Student: The target is the MftR C-terminal domain-containing protein from Phytohabitans flavus: MAERELSGVIAGRLPAAPDTPLRARLLAAHFLTAVRVANQVWLERPEEPLIDLVRRALATTAEPFA

The starting minibinder is: PSLKAILLAVIILFQIRSLIEKYKMSDKTAGLWDDAFSAVKSGKASVDEIADKFEDTLDSIKEESKDMGDKKVDKRLKDLYSLVKELRAES

Predicted starting complex, target first:
């Protein structure tokens, strides 16, 4: 739900370029998906600190595109 | 607020929302969450203001959950209070 707002914040912090709106939208969607999945795991297994789960989810989501 | 603070605030928002939904928290608690969400979404609230609203929401969850005896809720609340403390440190 916050994807549009987060995309705007990210776009303001990227270099100005013709594809910046697309890049910001993709980064916002990527971040929110990683957070959503990390939250689901955290709700079931709270042994690991939430921030560590978010970091791993972000790293895992990026692997297929490296 | 810095990009790091905004991203951390979004993390906290999502996790509090998930607790509210999983444990069917009251409309009062959901309203406090909506206030916190609006503050983050506005782009104009200070880090301390956002953190205050998160603490209000967490305090409401803590009060509603105290008779549940659910150790997982207690652990999740402890983690979230710690993240709010980290958010304040970004100010």
């Amino acid at each position: 739900m916050a994807e549009r707002e987060l995309s705007g914040v990210i776009a303001g912090r990227l270099p100005a370029a013709p594809d910046t709106p697309l890049r910001a939208r993709l980064l916002a969607a990527h971040f929110l998906t990683a957070v959503r999945v990390a939250n689901q795991v955290w709700l079931e297994r709270p042994e690991e600190p939430l921030i560590d789960l978010v970091r791993r989810a972000l790293a895992t989501t990026a692997e297929p595109f490296a | 607020p810095s990009l790091k603070a905004i991203l951390l605030a979004v993390i906290i928002l999502f996790q509090i929302r998930s607790l509210i939904e999983k444990y069917k928290m009251s409309d009062k608690t959901a309203g406090l969450w909506d206030d916190a969400f609006s503050a983050v979404k506005s782009g104009k609230a200070s880090v301390d203001e956002i953190a205050d609203k998160f603490e209000d929401t967490l305090d409401s969850i803590k009060e509603e959950s105290k008779d549940m005896g659910d150790k997982k809720v207690d652990k999740r609340l402890k983690d979230l209070y710690s993240l709010v403390k980290e958010l304040r440190a970004e100010s």

Tutor: Every structure and outcome here is a computed prediction, not a lab measurement.

Student: The first step changes the binder's I to E at position 6 and K to R at position 41. Does this variant outperform the start?

Tutor: No, it is predicted to underperform, so the start stays. Binder I6 rests against target V9, and binder K41 forms a salt bridge with target E5. The variant cannot be placed reliably. A charge beside valine may be unfavorable, but neither mutation is tested alone.

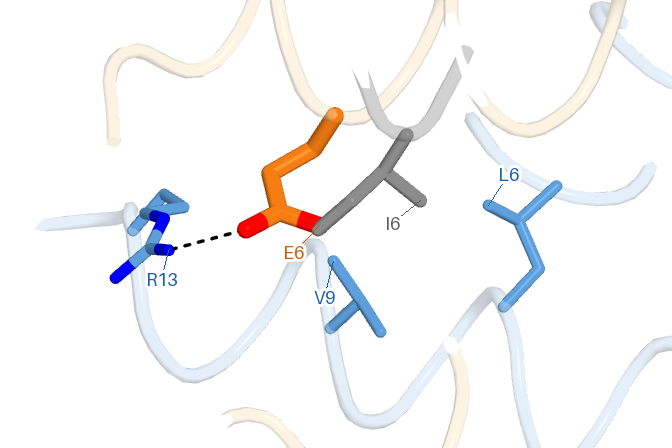
I to E at position 6 near target L6, V9 and R13, with the old side chain gray, the new one orange and target residues blue. Throughout, dashed lines are the polar contacts of just the one model drawn; the description keeps to bonds found in a majority of the models.

Student: Would binding suffer with P to V at position 1, I to E at 11, R to I at 76 and L to Q at 80?

Tutor: Yes, predicted binding suffers, and no dependable arrangement emerges. Originally, binder P1 and R76 hydrogen-bond to target R13 and L43, binder I11 touches target F31 and V54, and binder L80 meets target W42. Making those last two binder positions polar plausibly contributes.

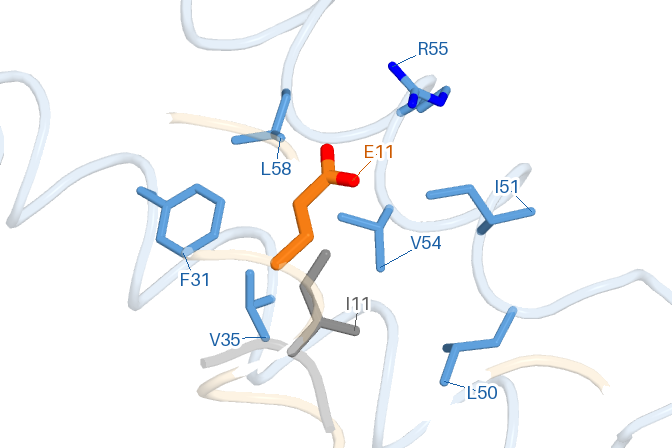
I to E at position 11, with target F31, V35, L50 and V54.

Student: Would I regret ordering S to Q at position 18, L to Y at 19 and R to M at 76?

Tutor: Not really; modelled binding is about unchanged, so we keep the start. Binder Q18 touches target N39 without serine's hydrogen bond, while binder Y19 and M76 find no lasting partner. Arginine's contacts with target W42 and L43 disappear at no evident net cost.

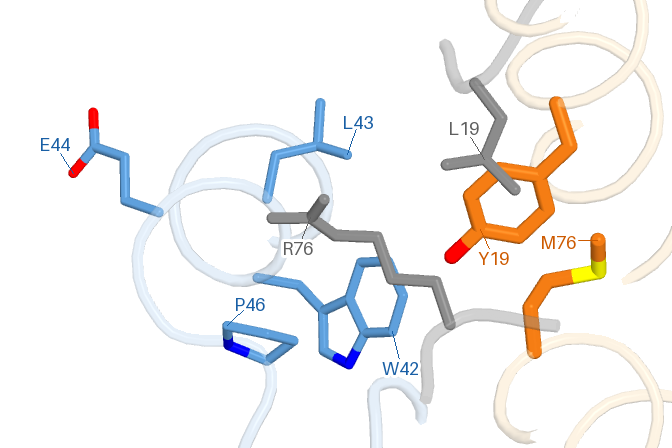
R to M at position 76 and L to Y at 19, near target W42 and L43.

Student: Estimate whether L to H at position 3 improves, impairs or maintains binding.

Tutor: It is predicted to impair it. Binder L3 lies against target R13, whereas the histidine variant has no reliable placement. Leucine may better suit the hydrocarbon stretch of arginine's side chain.

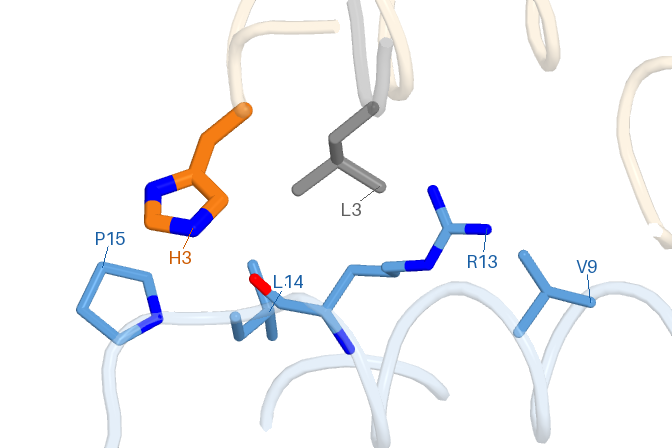
L to H at position 3, beside target V9 and R13.

Student: Say we engineer F to Y at position 37. Gain, loss or no real change?

Tutor: No real change is predicted, so it is not kept. Binder F37 grazes target A2; tyrosine touches target M1 and hydrogen-bonds to E5. That bond may merely repay the cost of shedding water.

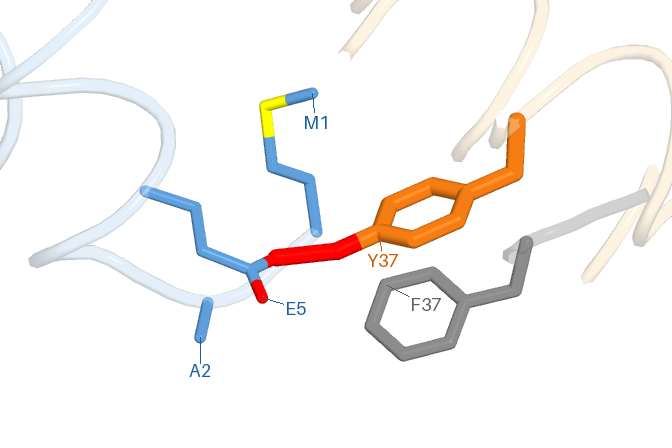
F to Y at position 37, with target M1, A2 and E5.

Student: Does R to H at position 76 with E to Q at 86 outperform the best design so far?

Tutor: Yes, in the prediction it does, and both carry forward. Binder H76 retains contact with target W42 and L43 and adds P46. Binder K22 gains a salt bridge to target E44, and binder K72 reaches target P46 and the E44 backbone. Position 86 has no persistent contact either way, making histidine the likelier contributor, though it is not isolated.

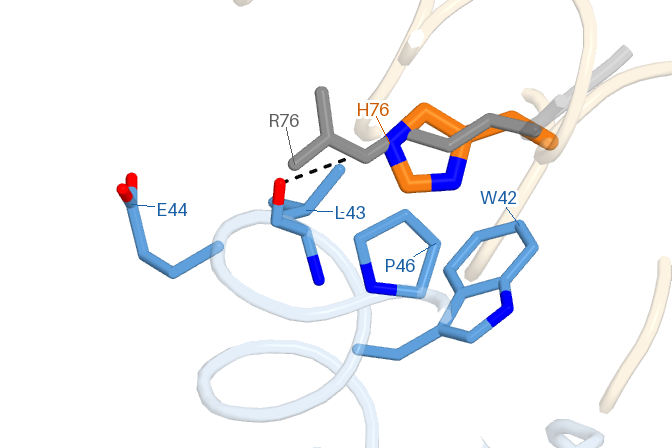
R to H at position 76, among target W42, L43, E44 and P46.

Student: If we make L to M at position 7 and L to F at 83, does binding suffer?

Tutor: Yes, computed binding suffers, so both are dropped. Binder position 7 still meets target F31, and 83 still meets target L50 and I51. Contacts shift elsewhere, and the salt bridge to target E44 disappears, perhaps because the new shapes reseat the binder.

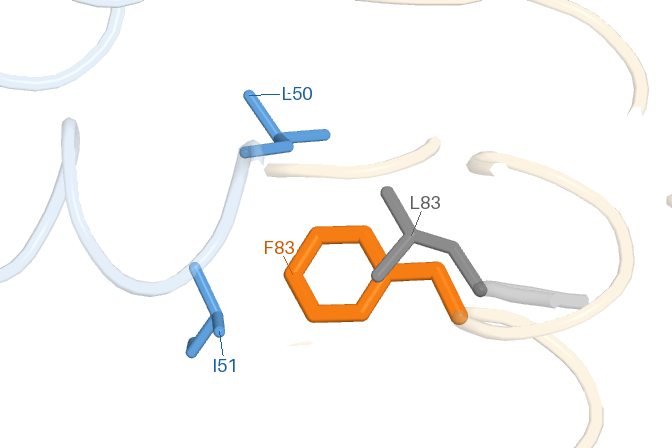
L to F at position 83, beside target L50 and I51.

Student: Is F to Y at position 14 something I'd regret ordering?

Tutor: Not really; expected binding is similar, and phenylalanine stays. The ring keeps target V35 and trades target L32 for R36, apparently an even exchange.

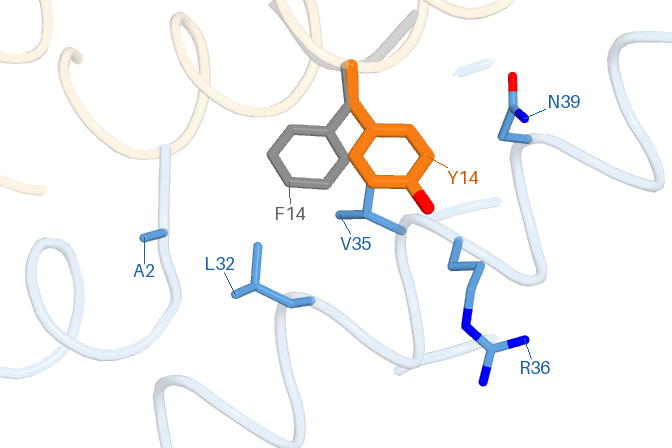
F to Y at position 14, with target L32, V35 and R36.

Student: What is your estimate for Q to S at position 15?

Tutor: A large predicted improvement, giving a new best design so far. Glutamine lies against target N39, W42 and L50; serine keeps W42 and hydrogen-bonds to N39. Binder S18 loses its own bond to target N39, while binder H76 gains one to the target's W42 backbone. The smaller side chain probably lets the surfaces fit more closely.

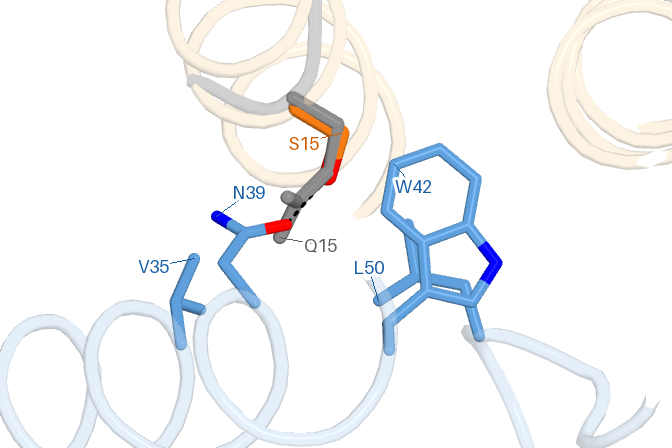
Q to S at position 15, among target V35, N39, W42 and L50.

Student: Take L to I at position 8, L to D at 19 and L to D at 83. Gain, loss or no real change?

Tutor: A large predicted loss, so none is kept. Binder position 8 only brushes target I51 either way. Binder D19 scarcely reaches target W42, which leucine rests on, and binder D83 keeps target I51 but loses L50. Carboxylates are costly to strip of water and probably suit these nonpolar surfaces poorly.

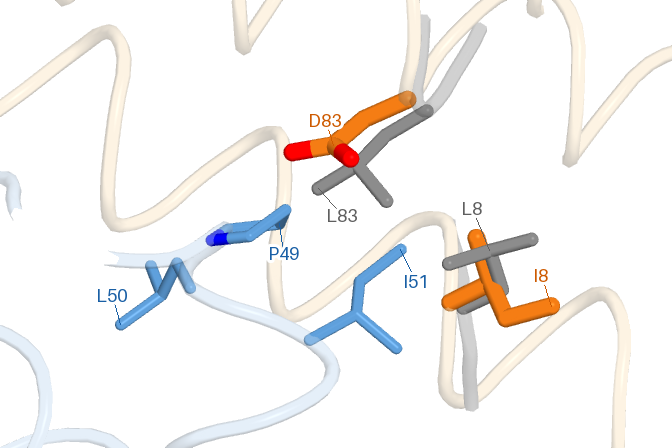
L to D at position 83 and L to I at 8, near target P49, L50 and I51.

Student: Does L to F at position 8, with I to L at 11 and K to R at 72, outperform the best design so far?

Tutor: No, they are predicted to perform alike, so nothing changes. Binder F8 remains marginal, binder L11 exchanges target F31 for V35 while keeping L50 and V54, and binder R72 still meets target P46. Each position keeps its broad chemistry, which may explain the tolerance.

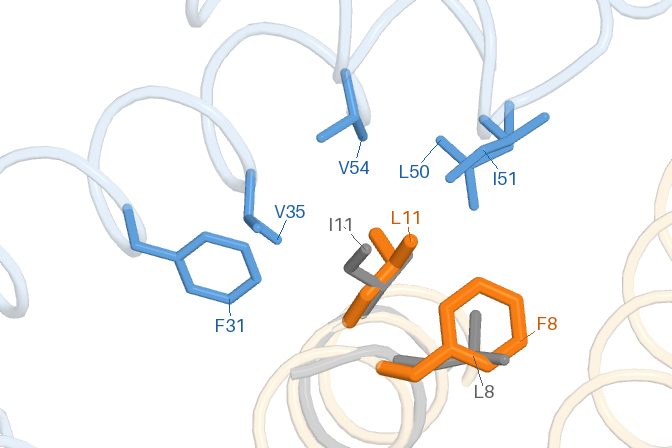
I to L at position 11 and L to F at 8, with target F31, V35, L50, I51 and V54.

Student: Would binding suffer from F to N at position 14, F to Y at 37 and L to V at 83?

Tutor: No, modelled binding actually improves, and all three carry forward. Binder N14 keeps target V35 but gives up A2 and L32; binder V83 keeps target I51 but loses L50. Binder Y37 and S18 gain hydrogen bonds to target E5 and N39. Tyrosine alone is neutral in an earlier step, and these contacts do not reveal which mutation helps.

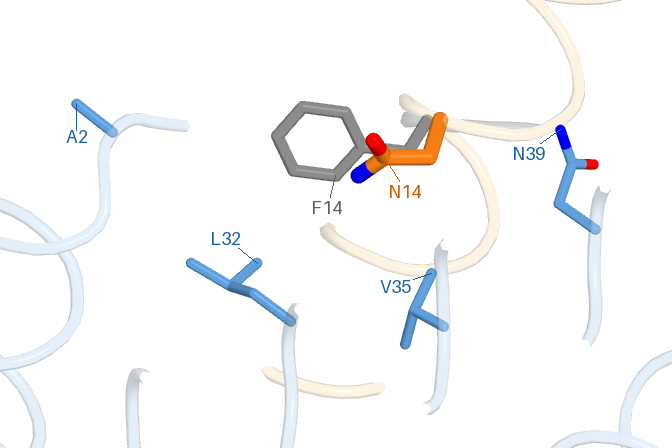
F to N at position 14, near target A2, L32, V35 and N39.

Student: Would I regret I to M at position 6, K to L at 72, D to E at 79 and V to A at 83?

Tutor: Probably; predicted binding gets far worse, and the set is dropped. Binder M6 retains target V9, and binder E79 retains hydrogen bonds to target W42 and L50. However, binder A83 loses target I51, and binder positions 72 and 76 lose their hydrogen bonds to the target backbone. Alanine may be too short, or the longer glutamate may displace its helix.

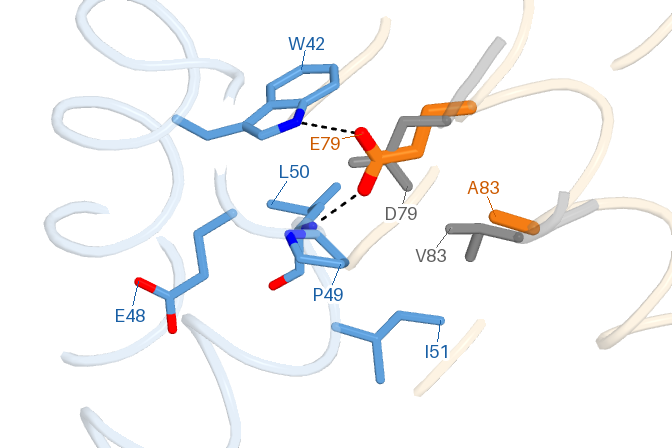
D to E at position 79 and V to A at 83, with target W42, P49, L50 and I51.

Student: Estimate the effect of E to K at position 21, K to F at 41, V to L at 73 and K to I at 75.

Tutor: Binding is expected to improve, and all four are kept. Binder F41 gives up lysine's salt bridge but lies across target A2, E5, L6 and V9. Binder I75 still touches target P46, while binder positions 21 and 73 have no stable target partner. Broader nonpolar contact at 41 is a plausible explanation, though the mutations arrive together.

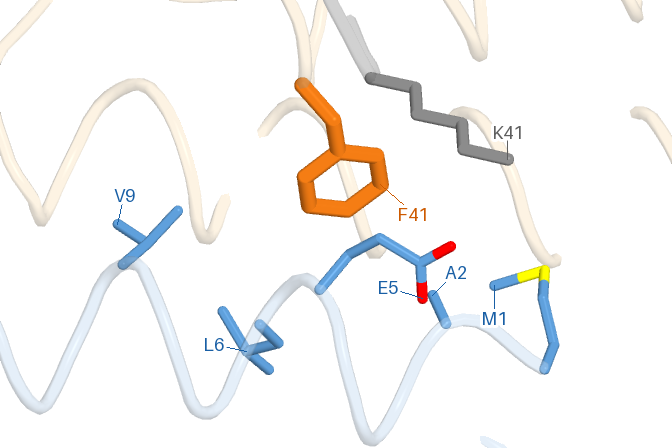
K to F at position 41, against target A2, E5, L6 and V9.

Student: Say we engineer V to A at position 10, S to D at 15 and V to I at 83. Gain, loss or no real change?

Tutor: A large computed loss, so none stays. Binder A10 hardly reaches target F31, which valine contacts, and binder I83 shifts from target I51 to L50. Binder D15 still hydrogen-bonds to target N39 but brings a charge against target W42 and L50. Burying that charge and thinning the contact at 10 could both hurt.

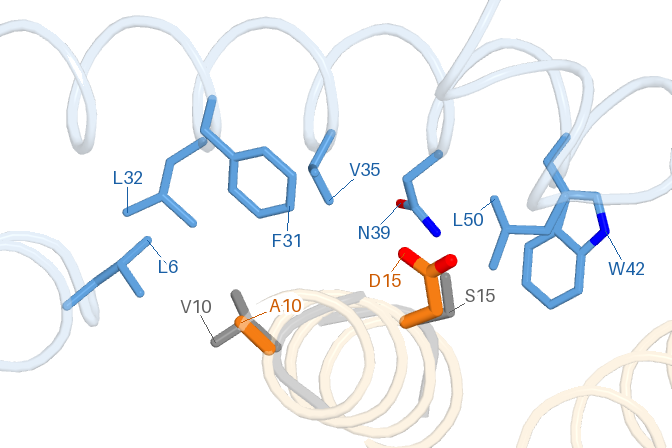
S to D at position 15 and V to A at 10, with target F31, N39, W42 and L50.

Student: Does L to I at position 3 outperform the best design so far?

Tutor: No, their predicted binding is alike, so leucine stays. Both side chains rest on target R13, suggesting that either branched hydrocarbon serves.

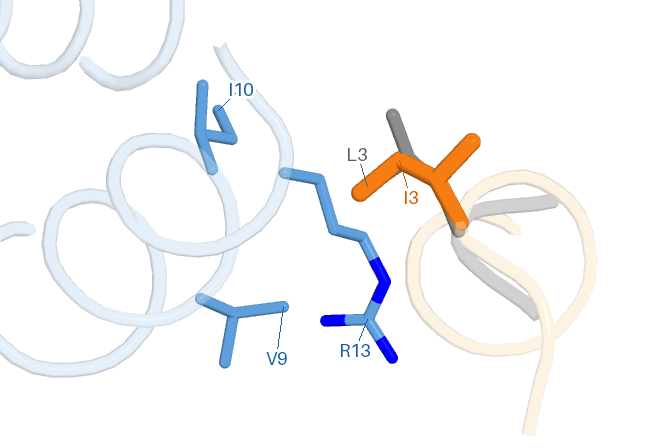
L to I at position 3, beside target V9, I10 and R13.

Student: Which design is best overall?

Tutor: The one from step 14, which also carries the mutations from steps 6, 9 and 12. It has a confidently modelled interface and is predicted to bind far better than the start: PSLKAILLAVIILNSIRSLIKKYKMSDKTAGLWDDAYSAVFSGKASVDEIADKFEDTLDSIKEESKDMGDKKLDIHLKDLYSVVKQLRAES

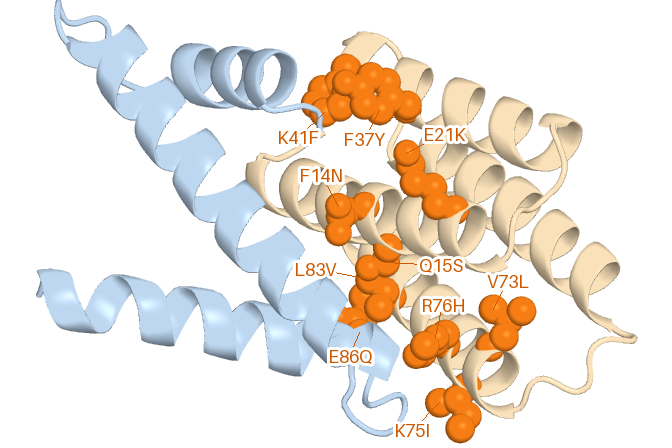
The final complex, with the target pale blue, the binder pale orange and side chains that differ from the start as orange spheres.

Student: What does this target want from a binder?

Tutor: The predictions favor a nonpolar face on the binder's first helix: leucine or isoleucine at 3 against target R13, binder I6 against target V9, and binder L7, V10 and I11 around target F31. The clearest single gain is a small, uncharged serine at binder position 15, hydrogen-bonding to target N39.

With support only from combined mutations, they also favor binder N14 beside target V35, aromatic binder Y37 and F41 near target A2 and E5, and binder V83 on target I51. Binder L19, H76, D79 and L80 surround target W42, mixing nonpolar contact with hydrogen bonds.

They disfavor histidine at binder position 3, and combinations that put acids at 6, 11, 15, 19 or 83 or shrink 10 or 83 to alanine. Phenylalanine and isoleucine at 83 also appear only in poorer designs, so nonpolar character alone may not ensure a fit.